Antibody Fv design against a Lentilactobacillus LSM domain-containing protein

The target is an LSM domain-containing protein from Lentilactobacillus, whose residues carry no chain prefix: MTTTSSQFISVLMKAFLHKQMVSVELTDSHLSGSVIGIRDSQLFLQTLDKQITKIPLDQIKSAKVL

The starting Fv, with its heavy (HC) and light (LC) chains each numbered sequentially: VH: EVQLVESGGGLVQPGGSLRLSCAASGFTFSSYSMSWVRQAPGKGLEWVSLISDILDLTYYADSVKGRFTISRDNSKNTLYLQMNSLRAEDTAVYYCARLASIGGTSAFDVWGQGTLVTVSS VL: DIQMTQSPSSLSASVGDRVTITCQASQDIDSYLNWYQQKPGKAPKLLIYDASTLHTGVPSRFSGSGSGTDFTFTISSLQPEDIATYYCQQVDNIPFTFGQGTKVEIK

The predicted pose of the binder on its target:
Amino acid sequence: MTTTSSQFISVLMKAFLHKQMVSVELTDSHLSGSVIGIRDSQLFLQTLDKQITKIPLDQIKSAKVL
Amino acid sequence: EVQLVESGGGLVQPGGSLRLSCAASGFTFSSYSMSWVRQAPGKGLEWVSLISDILDLTYYADSVKGRFTISRDNSKNTLYLQMNSLRAEDTAVYYCARLASIGGTSAFDVWGQGTLVTVSS
Amino acid sequence: DIQMTQSPSSLSASVGDRVTITCQASQDIDSYLNWYQQKPGKAPKLLIYDASTLHTGVPSRFSGSGSGTDFTFTISSLQPEDIATYYCQQVDNIPFTFGQGTKVEIK
């Protein structure tokens, strides 16, 4: 499991390309938003309040398209 | 009227360089991911590159990676393709295309008329 | 990379005929498939996205169906202005790949 992030990259890249909403699971929380991009092993997620949150890919436990 | 107009094509020798431009009008350019798609004479369509609307993230087909650079200038409503180390197989009509996000998927809903690049000795 | 195979490569039909073009993906692409029309000397034009949804302004004689790996594009009654090459395109993953095209001519 070199790449917990590689298990989710296909889901997140597709959401980025198609501007789909996602829910990502972290240790004790979930964040939902639009994928703005993936760069430097970080997910750029725009939440409903329009803030952009950077989430290291290795902190993501799961991701799904909403 | 939504338009994309390519320019900068021409005849160039192998190993040479060329920069293509695509002027956009009639829509909010900064809100769209943009691509270059090429078509060799008598052949099908080949996706070349994409640049995202936010963060200017860039992606390339393997055939051009390391030789071509996509960029954009939102203040000028212009998309660019810098092509270096050109090869004969790069000979094609190069189209600028807008990627629209529609209903949870994407499609190229607006295309320019293309600009011809010929790479020949 | 996801390979897209169109069939046939070309066809000839009479005005009013039903025309069917198929597109097969090398892996499951769900419904992430588009169809484009390209008339000679012109840029491609989007006809169908999401496998079966007609783009705005596209005549209802055009339709698409399928999901997964097997997709079909149909012209219910071929018209003279439908002379073109038709391309499928997957957008499930980059690189966005096109089928090789199907050239449609009138007998």

All structures and binding outcomes here are computed predictions, not measurements.

Round 1. LC Y32F with LC I94Y, placed in the starting design, shifts predicted binding very unfavorably. LC Y32 in CDR-L1 lies against K14 and H18 and hydrogen-bonds to Q20, while LC I94 in CDR-L3 meets L17. Phenylalanine lacks the hydroxyl and tyrosine may crowd L17, but the variant has no reliable pose to check.

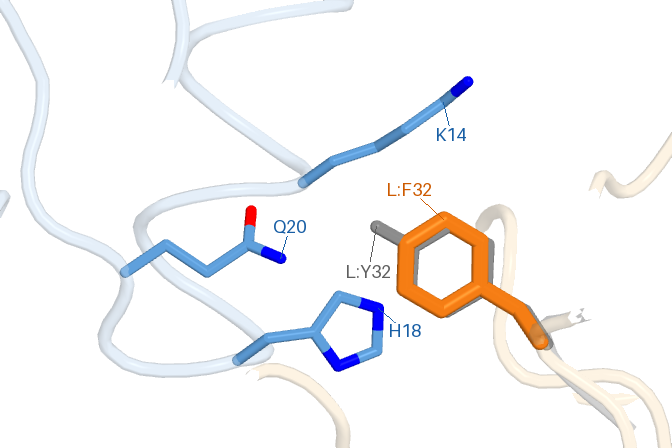
LC Y32F near K14, H18 and Q20, with the old side chain gray, the new one orange and target residues blue. Dashes in these pictures mark polar contacts in a single prediction; some don't hold up in repeat predictions, and the text doesn't count them.

Round 2. Benchmarked against the parent (the best design so far), the HC S106Y, LC D92L and LC F96L variant ranks far lower for predicted binding. In the parent, HC S106 in CDR-H3 hydrogen-bonds to H18 and the L17 backbone, LC D92 forms a salt bridge with K14, and LC F96 covers L17. The model cannot place the variant confidently, so blame is unassigned.

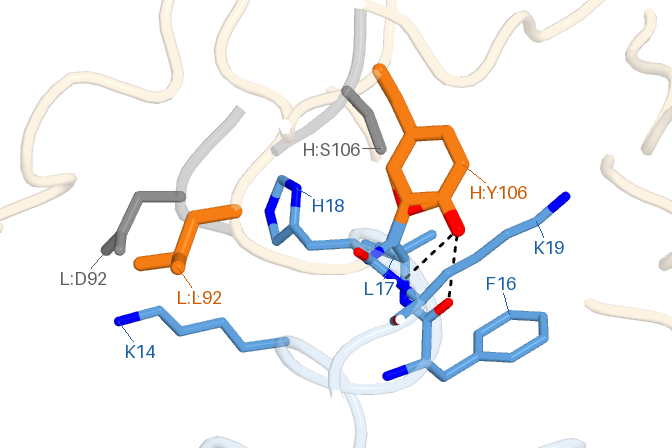
HC S106Y and LC D92L near K14, L17 and H18.

Round 3. For HC D53Q, HC T105H and LC Y32N, the computed outcome is strongly negative. Neutral glutamine cannot keep the salt bridge from HC D53 in CDR-H2 to K19, and asparagine gives up the LC Y32 ring. HC T105 only grazes H18 in the parent. No dependable pose emerges.

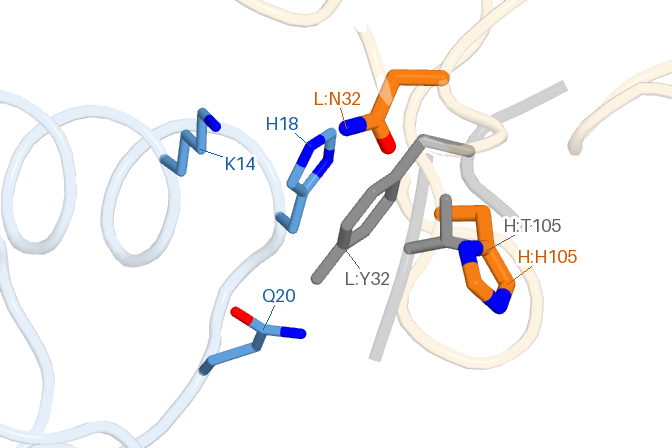
LC Y32N and HC T105H near K14, H18 and Q20.

Round 4. HC L57I with HC A100R shifts predicted binding favorably. In CDR-H2, HC L57 touches G37 and R39, and isoleucine also reaches I36 and F44. HC L50 gains F16, and HC L55 gains I52. Beta branching may suit these target strands, although HC R100, which makes no lasting contact, could contribute indirectly. Both mutations carry forward.

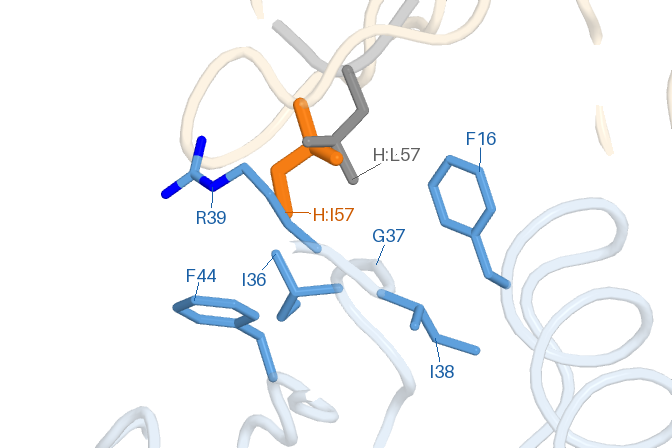
HC L57I near I36, G37, R39 and F44.

Round 5. The HC Y59F and HC T105S variant ranks about level with the parent for predicted binding. HC F59 in CDR-H2 keeps the ring against M13 and F16 but loses the hydrogen bond to the I38 backbone, suggesting that the ring matters more than the hydroxyl. HC 105 still only brushes H18. The parent stays.

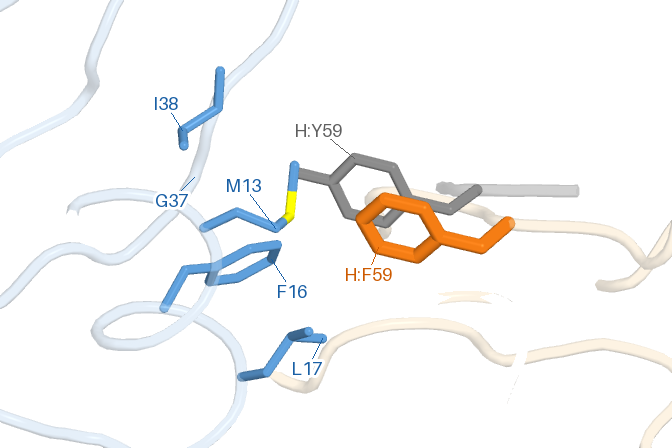
HC Y59F near M13, F16 and I38.

Round 6. For HC D53S with LC D92L, the computed outcome is negative. The serine hardly reaches K19, and the leucine rests against K14 without complementing its charge. The lost salt bridges are a likely cause, though HC L55 and HC I57 also shed hydrophobic contacts.

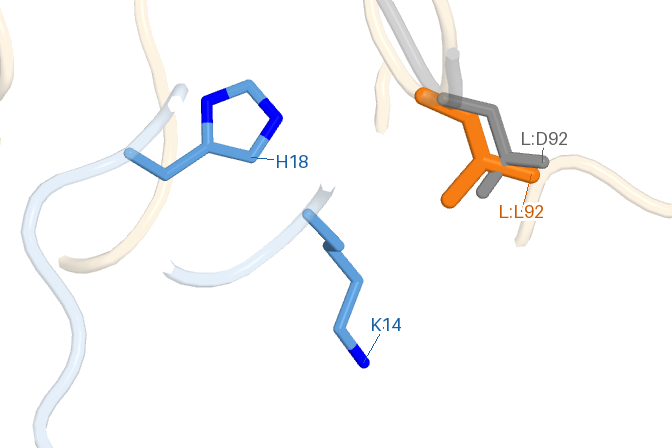
LC D92L near K14 and H18.

Round 7. LC V91Y with LC F96D shifts predicted binding sharply for the worse. In CDR-L3, tyrosine keeps valine's contact and backbone hydrogen bond with H18, but aspartate all but leaves L17, a poor partner for a charge. CDR-H3 also loses hydrogen bonds to H18 and Q20, perhaps through crowding by the tyrosine.

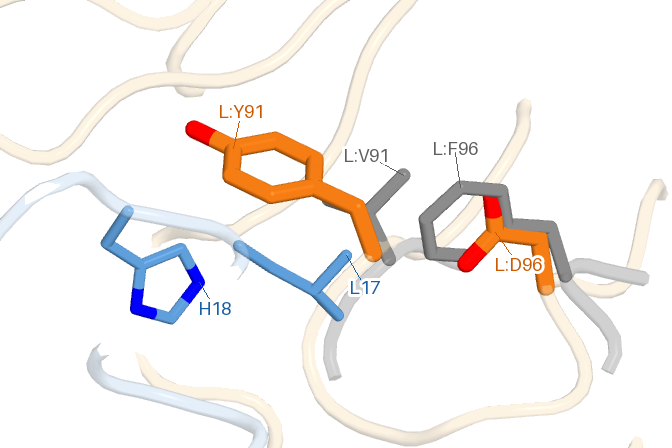
LC V91Y and LC F96D near L17 and H18.

Round 8. The HC L50F and HC S52G variant ranks about equally with the parent for predicted binding. In CDR-H2, phenylalanine extends the F16 contact to L17, while glycine gives up serine's contact with F16. HC L55 and HC I57 lose some strand contacts, so gains and losses may cancel. Neither mutation is kept.

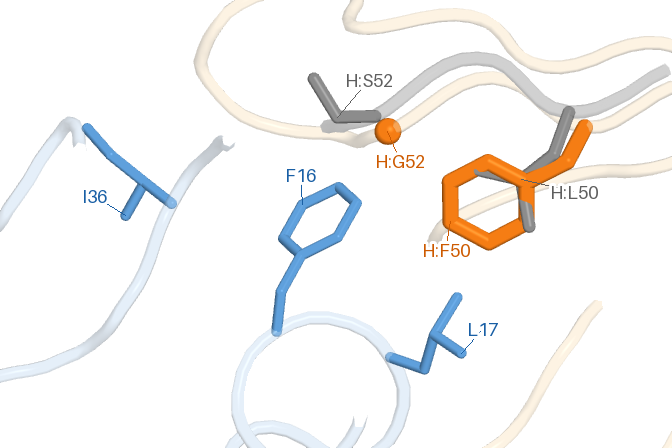
HC L50F and HC S52G near F16, L17 and I36.

Round 9. For HC L55G, HC S106Y and LC D92L, the computed outcome is heavily negative. Glycine removes the side chain covering I36, F44 and I52, while the other mutations again disturb the polar contacts at L17, H18 and K14. The pose is too uncertain to separate these effects.

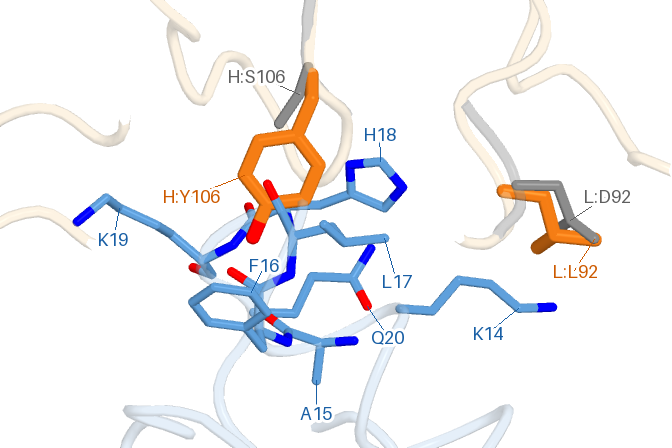
HC S106Y and LC D92L near K14, L17 and H18, with the variant laid onto the earlier design's pose.

Round 10. HC A107E with LC V91S improves predicted binding. Serine gives up valine's packing against H18 but keeps the backbone hydrogen bond. HC 107 in CDR-H3 stays clear of the target. HC G104 and HC S106 lose their bonds to Q20 and H18, while new ones join HC S101 to the H18 backbone, LC N93 to S10, and the HC L55 backbone to R39. A smaller LC 91 may let the loops resettle, but its effect is not isolated. Both mutations carry forward.

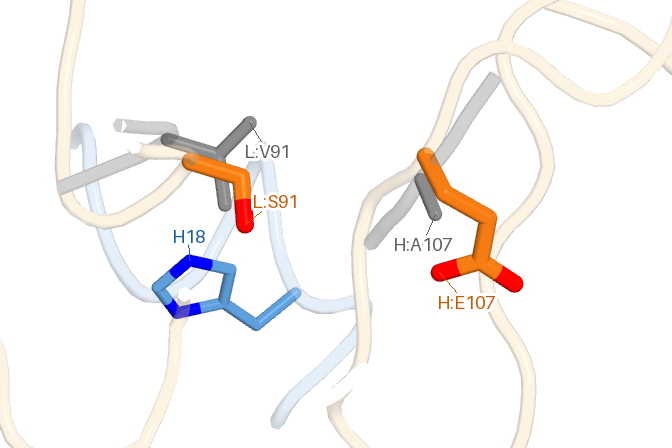
LC V91S and HC A107E, with H18.

Round 11. The HC Y59K, LC D92R and LC N93V variant ranks far below the parent for predicted binding. Lysine keeps M13 but loses F16 and the I38 hydrogen bond. Arginine replaces the K14 salt bridge with a like charge, probably repulsive, and valine forfeits asparagine's hydrogen bonds to S10.

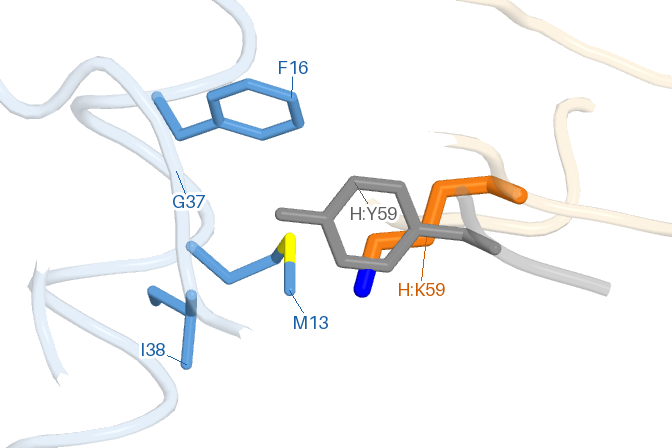
HC Y59K near M13, F16 and I38.

Round 12. For HC D53W, HC I54F and LC D92E, the computed outcome is strongly negative. Tryptophan removes the charge facing K19, phenylalanine adds bulk where HC I54 meets I36, and glutamate lengthens the acid facing K14. Without a trustworthy pose, this says little about glutamate alone.

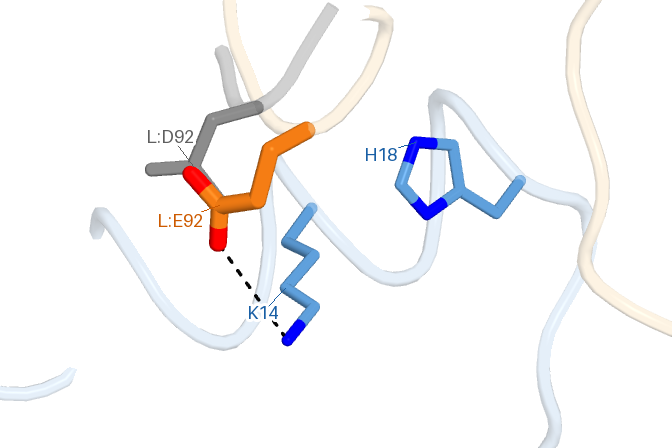
LC D92E near K14 and H18.

Round 13. HC L55F with HC S106G shifts predicted binding very unfavorably. Phenylalanine keeps F44 and I52 but misses I36, and glycine loses the hydrogen bond to the L17 backbone. HC D53 and HC S101 also let go of K19, suggesting a wider displacement of the loops.

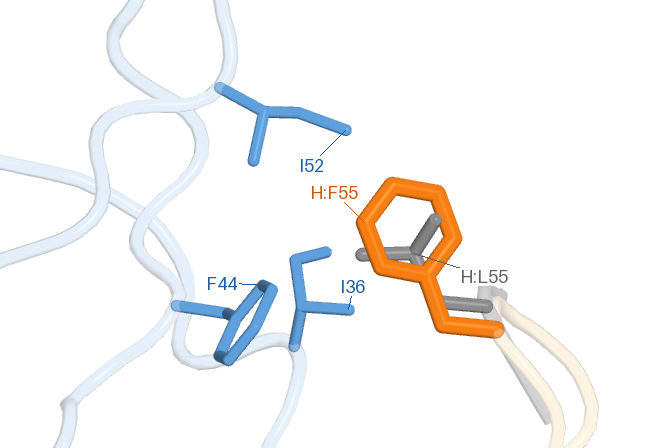
HC L55F near I36, F44 and I52.

Round 14. The HC D56P and HC I57L variant ranks far lower for predicted binding. Proline loses a marginal R39 contact, leucine loses I36, and the HC L55 backbone no longer bonds to R39. Proline may distort CDR-H2, so the reversion to leucine cannot be judged alone.

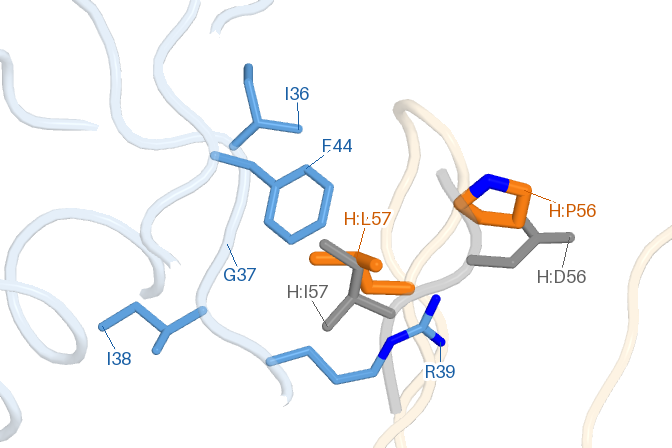
HC I57L and HC D56P near I36, R39 and F44.

Round 15. For HC I54M, HC G103N and LC Y32S, the computed outcome is positive. Methionine keeps the I36 contact, HC N103 in CDR-H3 finds no steady partner, and serine largely withdraws from H18. Meanwhile, HC S106 settles against H18, the HC G104 backbone bonds to it, and LC D30 gains a salt bridge with K14. Removing the ring may make room, although LC Y32N lost with different companions in round 3. All three mutations carry forward.

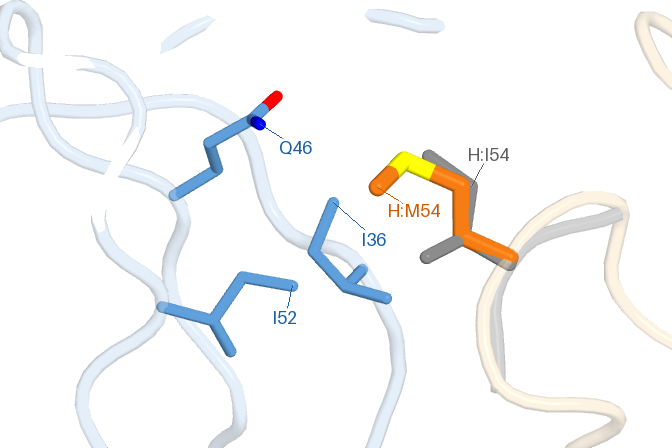
HC I54M near I36, Q46 and I52.

Round 16. HC M54G with LC S91V greatly weakens predicted binding. Glycine abandons I36, and neighboring CDR-H2 residues lose contacts with F16, F44 and I52. Valine keeps the backbone bond to H18, so the thinner hydrophobic cover is the more visible explanation.

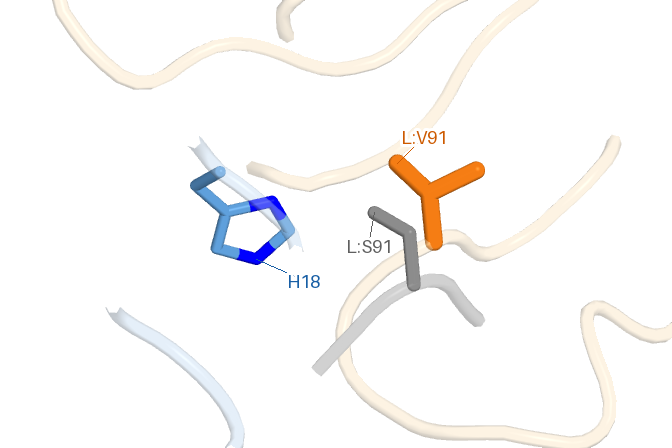
LC S91V near H18.

Round 17. The HC I57L and HC S106T variant ranks well below the parent for predicted binding. Leucine loses I36 and F44. Threonine keeps the L17 backbone bond and adds bonds to H18, but the HC G104 and LC S91 backbones release H18, and that of HC L55 releases R39. Local gains apparently fail to offset these losses.

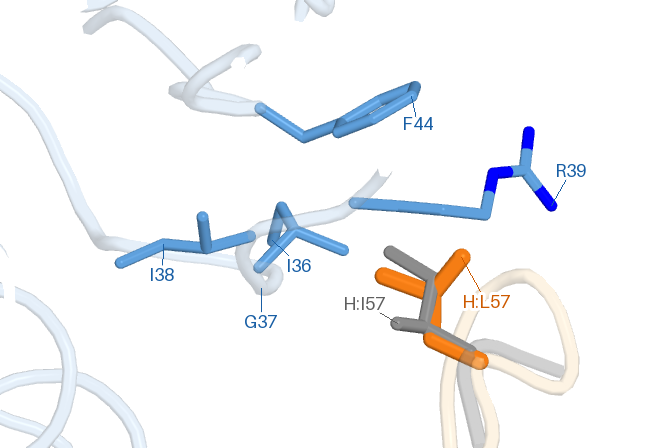
HC I57L near I36, G37, R39 and F44.

Round 18. For HC I57Y with LC D92A, the computed outcome is strongly negative. Tyrosine touches the same residues as isoleucine, but HC L55 loses F44 and its R39 bond, possibly through crowding. Alanine removes the LC D92 salt bridge to K14, and LC N93 loses its bond to the S10 backbone.

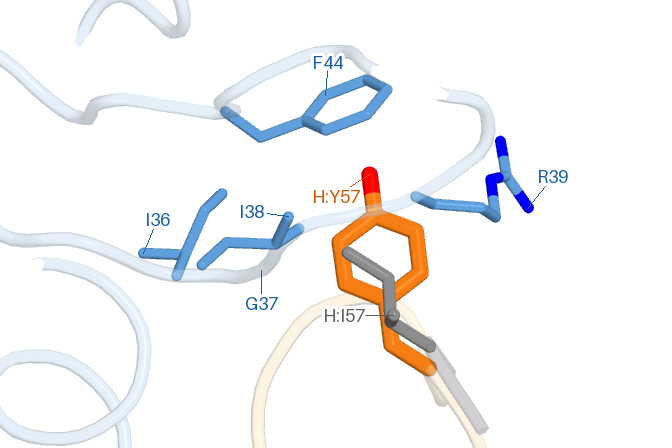
HC I57Y near I36, G37, R39 and F44.

The best design comes from round 15 and carries HC I54M, L57I, A100R, G103N and A107E with LC Y32S and V91S. Its modelled interface is confident, and its predicted binding ranks far above the start.

Final sequence: VH: EVQLVESGGGLVQPGGSLRLSCAASGFTFSSYSMSWVRQAPGKGLEWVSLISDMLDITYYADSVKGRFTISRDNSKNTLYLQMNSLRAEDTAVYYCARLRSINGTSEFDVWGQGTLVTVSS VL: DIQMTQSPSSLSASVGDRVTITCQASQDIDSSLNWYQQKPGKAPKLLIYDASTLHTGVPSRFSGSGSGTDFTFTISSLQPEDIATYYCQQSDNIPFTFGQGTKVEIK

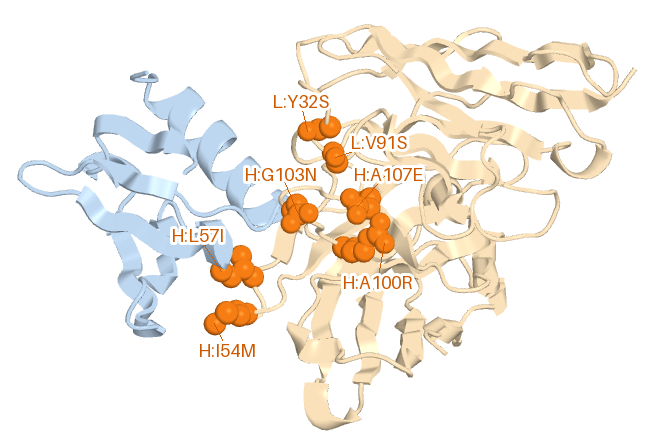
The final complex, with the target pale blue, the binder pale orange and side chains that differ from the start as orange spheres.

The predictions favor aliphatic CDR-H2 side chains over the strand patch of I36, F44 and I52: methionine at HC 54, leucine at HC 55 and isoleucine at HC 57. Variants with glycine or aromatics here fare poorly. The helical face of M13, F16 and L17 suits hydrophobic partners, namely a ring at HC 59, LC I94 and LC F96. Variants that put a charge at HC 59 or LC 96 rank far lower.

They also favor aspartates at HC 53 and LC 92, facing K19 and K14, with LC D30 in support. Around H18, they prefer serines at HC 106, LC 32 and LC 91, which appear to leave room for backbone hydrogen bonds. Every variant replacing HC D53, HC S106 or LC D92 ranks lower, so the predictions argue against changing them, and against proline at HC 56. Because no mutation is tested alone, these preferences remain inferences from combinations.